The target was a DUF1902 domain-containing protein from Hyphomicrobiales.

Target sequence: MIRHAVIRCAWDNDAGVWFVQETDIPGLMTEAPTLDALRRKLPIMIRDLDAFASGTEVELDLIAHAHERIRFEAA

Starting minibinder sequence: SRRLLERYVREFYEELRERGELEELSELSPDTHEMFFIIYAIRKLLGEPGLSDREAFRALRKAKRENPEIRREILEGVREFIEIMRAERERRRR

Co-folded model of the target and the binder:
Amino acid sequence: MIRHAVIRCAWDNDAGVWFVQETDIPGLMTEAPTLDALRRKLPIMIRDLDAFASGTEVELDLIAHAHERIRFEAA
Amino acid sequence: SRRLLERYVREFYEELRERGELEELSELSPDTHEMFFIIYAIRKLLGEPGLSDREAFRALRKAKRENPEIRREILEGVREFIEIMRAERERRRR
Repeated sequence: MIRHAVIRCAWDNDAGVWFVQETDIPGLMTEAPTLDALRRKLPIMIRDLDAFASGTEVELDLIAHAHERIRFEAA
Repeated sequence: SRRLLERYVREFYEELRERGELEELSELSPDTHEMFFIIYAIRKLLGEPGLSDREAFRALRKAKRENPEIRREILEGVREFIEIMRAERERRRR
């Protein structure tokens, strides 16, 4: 059985981390300073949360976005 | 401060022991321990036991913005407890 789960991640400028903003996986909340660090911890945490039945294959869609505001000063 | 968060780590795991849930949790990864403890500790620090899990985690990010060492203190406490539990489990293994 193949299941799909979405993990939407956002960048928190003040805390300097990527955090799980929204997800299909109930109870999953975490953050990490890089997307790579976040990606490495997610499978273990999802397994620990017992989110899917034994023998299930899960495809994770990791969607990351960051918002930046750039101000140009007039001389 | 640091001593307060270390106390919360001990209280968190004592409550799990009282409910008979400690053994199950001790088998989970440190990152999963961290998640559950953060939610517990934020509720205690803010004096708001009614916060939802999402609200608690949002408060953590706000607290880190205002005091960057809070996250480090939480993580150190969780890691220390996990090392204690691993050592204890290995002593019991036959």

All structures and changes in binding were predicted computationally, and none was confirmed by measurement.

## Candidate 1: K64L

K64L was predicted to be neutral for binding. In the binder's fourth helix, Lys64 had rested against target Ala15 and formed a salt bridge with target Glu31. Leucine held neither contact, while binder Ile39 gained packing against target Met29. The lysine's contacts therefore seemed dispensable or readily offset. The starting design was kept.

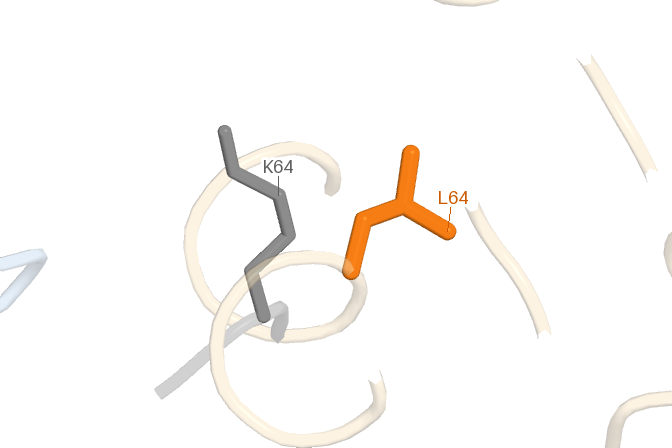
Close-up of K64L, with the old side chain gray and the new one orange; target residues, blue in other close-ups, are too distant to appear. Only one of the repeated predictions is pictured each time, with dashes for its possible hydrogen bonds; only those that persist from model to model count as bonds in the text.

## Candidate 2: T32H and R61L

T32H with R61L was flagged as probably binding more loosely than the starting design. Thr32, in the third helix, had hydrogen-bonded to target Asp48. Arg61, in the fourth, had lain against target Phe19 and paired with target Asp12. The candidate could not be placed reliably on the target, and either substitution might have been responsible. Neither was kept.

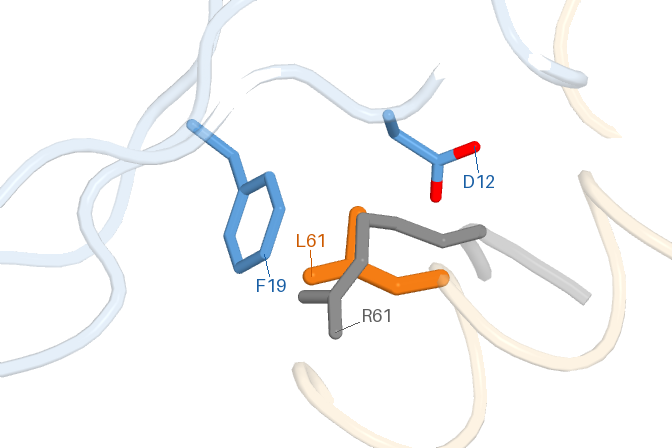
R61L is shown with target Asp12 and Phe19.

## Candidate 3: T32H and D53M

Modeling suggested that T32H with D53M greatly loosened binding relative to the starting design. Binder Asp53, in the fourth helix, had touched target Met29. No dependable binding geometry emerged, and the pair was dropped. This second loss involving histidine hinted that its ring fitted poorly where the small threonine had met target Asp48, although T32H was not tested alone.

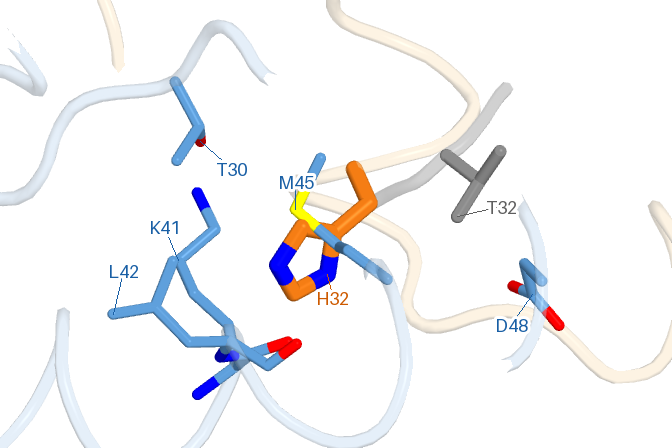
T32H is overlaid on the earlier pose, near target Lys41, Met45 and Asp48.

## Candidate 4: S29N, T32R and D53L

For S29N, T32R and D53L, the predicted outcome was a large loss of affinity. Binder Ser29, in the loop before the third helix, had joined Thr32 in hydrogen bonding to target Asp48. Replacing both short hydroxyl side chains plausibly disrupted that arrangement, but the new complex was too uncertain to show this or the effect of Leu53. All three were discarded.

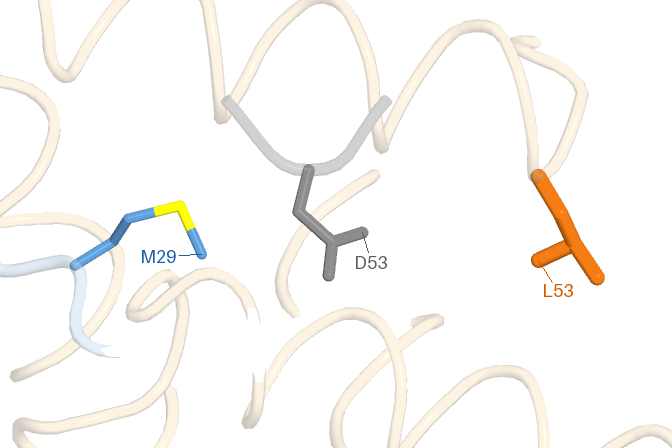
D53L is overlaid on the earlier pose beside target Met29.

## Candidate 5: E34Q, M35Y and F57N

E34Q, M35Y and F57N together were computed to be highly unfavorable for binding. Binder Met35 had nestled among target Leu28, Met29, Met45 and Leu49. Binder Phe57 had also covered target Met29, while Glu34 had only grazed target Lys41. With no trustworthy placement, the explanation remained an inference: a rigid tyrosine and a small, polar asparagine probably suited this hydrophobic patch poorly. The starting design stayed.

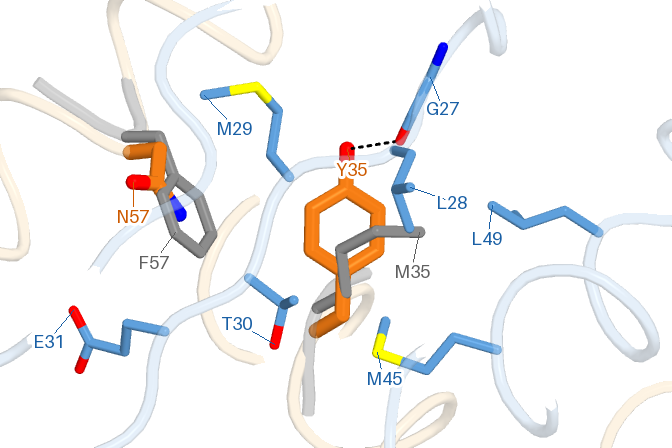
M35Y and F57N are shown with target residues including Leu28, Met29, Met45 and Leu49.

## Candidate 6: L75R

L75R was flagged with a prediction of much tighter binding than the starting design. Neither leucine nor arginine at this fifth-helix position made a lasting contact with the target. Binder Arg71 was no longer close to the like charge of target Lys41, which may have eased repulsion, but the contacts did not fully explain so large a gain. L75R was carried forward.

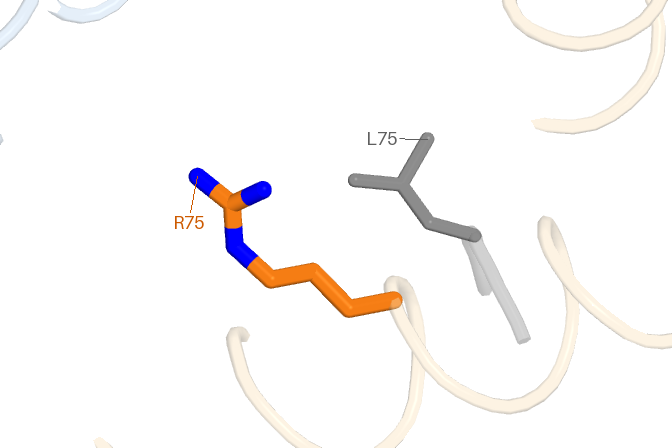
L75R is shown with no target residue near enough to draw.

## Candidate 7: R61V

The modeled complex suggested that R61V greatly loosened binding versus the best design so far. Valine only brushed target Ala15, giving up arginine's salt bridge to target Asp12 and its packing against Phe19. Binder Glu34 also lost a salt bridge to target Lys41, and new contacts from binder Ile39 and Arg54 did not compensate. This lone substitution implied that position 61 needed reach, positive charge or both. Arg61 was retained.

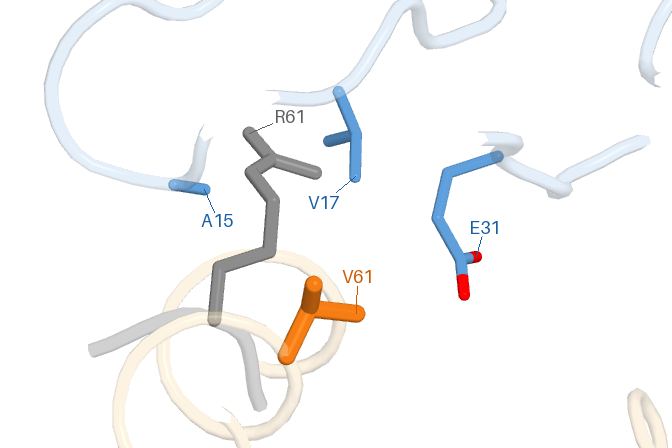
R61V is shown with target Ala15, Val17 and Glu31.

## Candidate 8: L28P

For L28P, the predicted outcome was a steep drop in affinity. Binder Leu28 had leaned on target Asp48 from the loop, and the proline variant could not be positioned with confidence. Proline restricts the backbone and lacks an amide hydrogen, so it may have distorted the loop that presented binder Ser29 to the same aspartate. It was not kept.

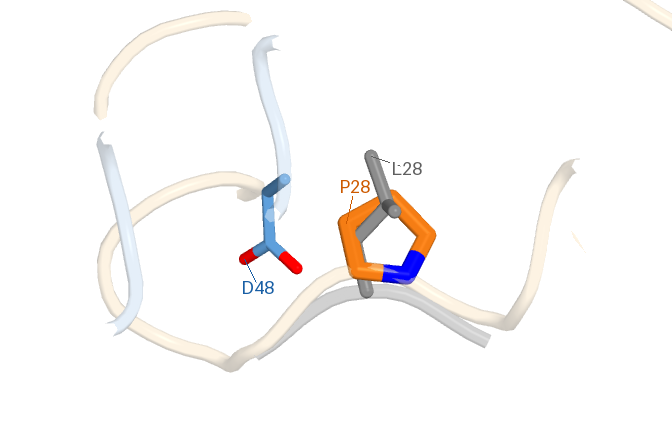
L28P is shown beside target Asp48.

## Candidate 9: D31W, M35Y and F36Q

D31W, M35Y and F36Q, all in the third helix, were predicted to be strongly unfavorable for binding. Trp31 kept the aspartate's contacts with target Lys41 and Met45 and added Ile44. However, Tyr35 no longer reached target Leu28, Gln36 lost a faint contact with target Leu49, and binder Ser29 came away from Ile44. Larger rings apparently could not replace the original fit, though no single cause was isolated. The set was dropped.

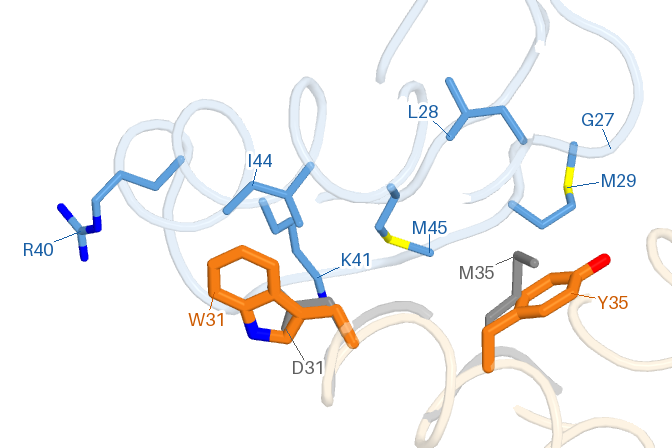
M35Y and D31W are shown with target residues including Met29, Lys41, Ile44 and Met45.

## Candidate 10: L28K and D53A

L28K with D53A was flagged as probably tighter in the model than the best design so far. Lys28 preserved the packing against target Asp48 and added a hydrogen bond to its backbone. Ala53 only skimmed target Gly27 and Met29, while binder Met35 and Phe36 settled against target Leu49.

The added bond, or the removal of a charge beside Met29, may have outweighed two apparent costs: binder Glu24 lay near the like charge of target Asp50, and binder Arg65 lost its salt bridge to target Asp14. Both substitutions were carried forward.

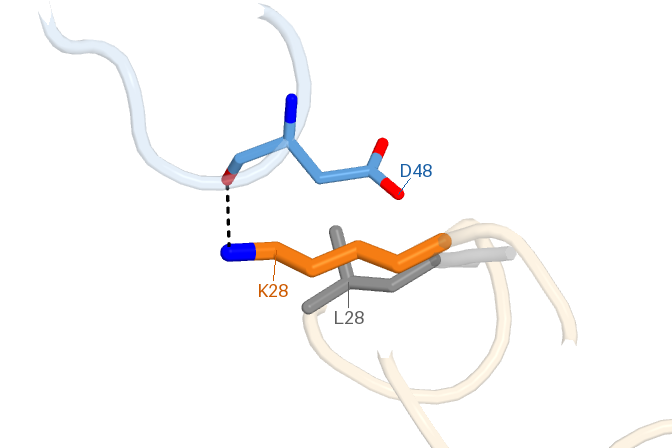
L28K is shown beside target Asp48.

## Candidate 11: A63L, I70L and R75Y

The modeled complex suggested that A63L, I70L and R75Y tightened binding over the best design so far. Unlike the arginine, Tyr75 hydrogen-bonded to target Glu31, whose carboxylate is a natural partner for a phenolic hydroxyl. Positions 63 and 70, in the fourth and fifth helices, had no stable target contact before or after, so any contribution was probably indirect. The gain belonged to the trio and came despite lost packing against target Leu49 and Asp14. All three were adopted.

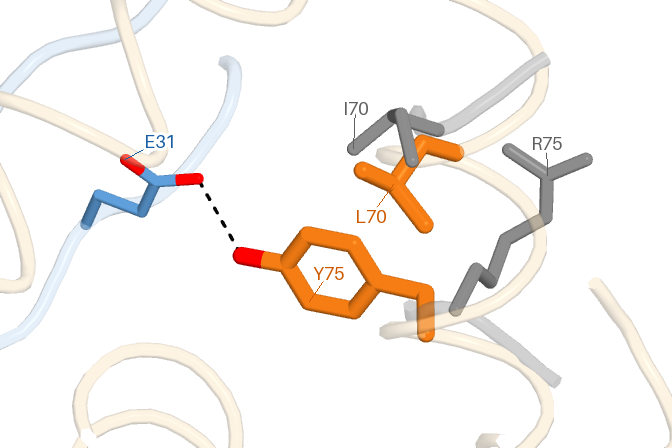
R75Y and I70L are shown with target Glu31.

## Candidate 12: E34D, F57I and R61F

For E34D, F57I and R61F, the predicted outcome was a large loss of affinity. The shorter Asp34 lost the salt bridge to target Lys41. Phe57 had spanned target Met29, Thr30 and Glu31, whereas isoleucine reached only Met29. Phe61 kept target Phe19 but gave up Asp12, Ala15 and Val17, and the binder shifted. Reduced reach and the lost charge probably both mattered. None was kept.

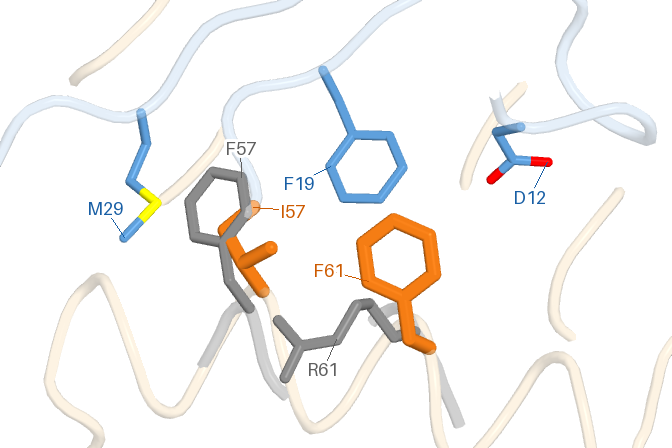
R61F and F57I are shown with target Asp12, Phe19 and Met29.

## Candidate 13: F57Y and Y75K

F57Y with Y75K was computed to be unfavorable for binding. Tyr57 covered the same target residues as phenylalanine, but Lys75 lost the hydrogen bond to target Glu31. Binder Lys64 replaced Arg71 as that glutamate's salt-bridge partner, and binder Glu34 parted from target Lys41. The contacts pointed toward position 75, without excluding a cost from the new hydroxyl at 57. The pair was set aside.

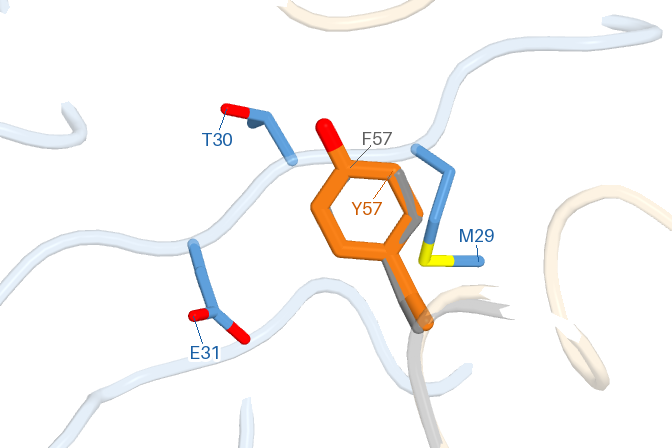
F57Y is shown with target Met29, Thr30 and Glu31.

## Candidate 14: T32V, F57T and R61Y

T32V, F57T and R61Y were flagged together, with binding expected to be far looser than for the best design so far. Val32 still touched target Asp48 but had no hydroxyl to bond with it. Thr57 retained only target Met29. Tyr61 met target Phe19 and hydrogen-bonded to Glu31, but the Asp12 salt bridge was gone and the binder moved. Its new contacts apparently could not repay these losses, and the set was discarded.

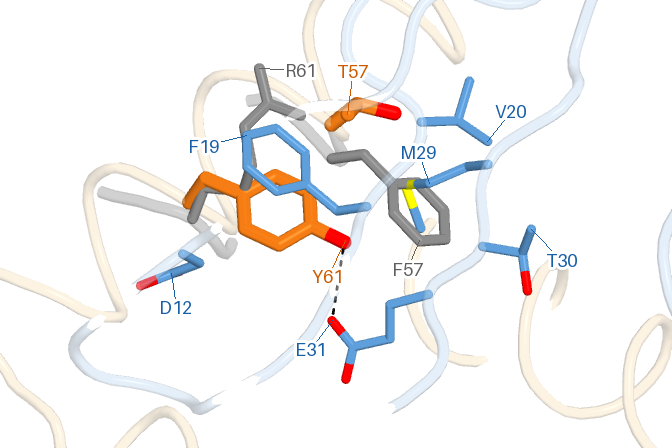
R61Y and F57T are shown with target residues including Asp12, Phe19, Met29 and Glu31.

## Candidate 15: L60R and R61I

The modeled complex suggested that L60R with R61I greatly loosened binding versus the best design so far. Arg60 formed a salt bridge with target Glu31, which leucine had scarcely reached. Ile61 stayed against target Asp12 and Ala15 but lost the charge pairing, along with Val17 and Phe19. An arginine one position earlier in the helix thus seemed unable to stand in for Arg61. Neither substitution was kept.

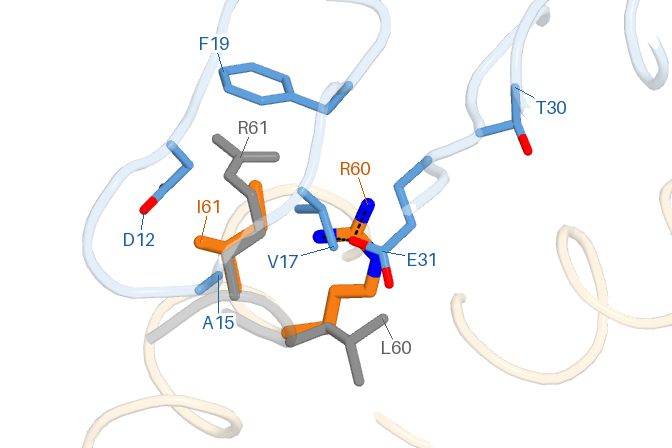
R61I and L60R are shown with target residues including Asp12, Ala15, Phe19 and Glu31.

## Candidate 16: S29Y and F36I

For S29Y and F36I, the predicted outcome was a major loss of affinity. Binder Ser29 had sat against target Ile44 and hydrogen-bonded to Asp48, whereas Phe36 had only marginal contact with target Leu49. Crowding by tyrosine seemed the likelier cause, but no reliable complex was available to check. Both were dropped.

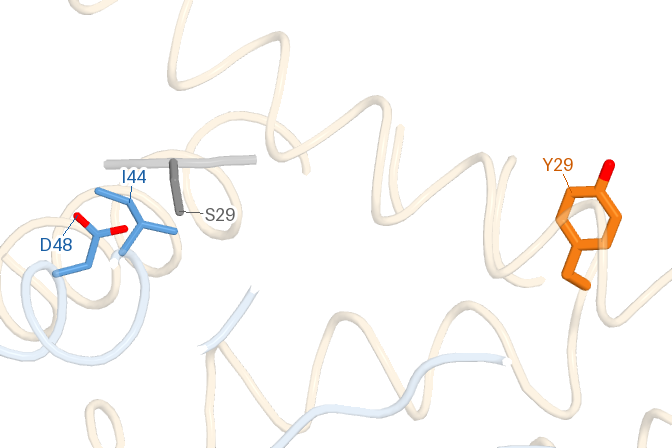
S29Y is overlaid on the earlier pose beside target Ile44 and Asp48.

## Overall result

Candidate 11 ranked highest, with predicted binding far better than that of the starting design. It differed from the start by L28K, D53A, A63L, I70L and L75Y.

Final sequence: SRRLLERYVREFYEELRERGELEELSEKSPDTHEMFFIIYAIRKLLGEPGLSAREAFRALRKLKRENPELRREIYEGVREFIEIMRAERERRRR

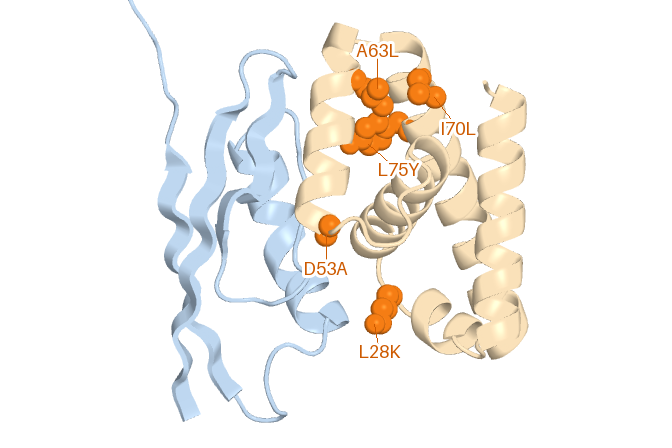
The final complex is shown with the target pale blue, the binder pale orange and the side chains that differ from the start as orange spheres.

## What the predictions favored

The clearest preference was for arginine at binder position 61, pairing with target Asp12 while lying across Ala15, Val17 and Phe19. Around target Asp48, the predictions favored small hydroxyl side chains at binder positions 29 and 32. The hydrophobic surface around target Met29 was best served by a flexible methionine at 35 and a phenylalanine at 57, although the evidence for these four positions came from combined substitutions.

At the edges, the best design offered a lysine at 28 to the backbone of target Asp48, a glutamate at 34 to target Lys41, and Arg71 and Tyr75 to target Glu31. Position 75 mattered even without direct contact, whereas Lys64 appeared replaceable.

The predictions argued against proline at 28 and, mostly from combinations, against aliphatic or aromatic residues at 61, bulk at 29 or 32, tyrosine at 35 and smaller side chains at 57. New contacts elsewhere did not rescue the candidates that gave up these central interactions.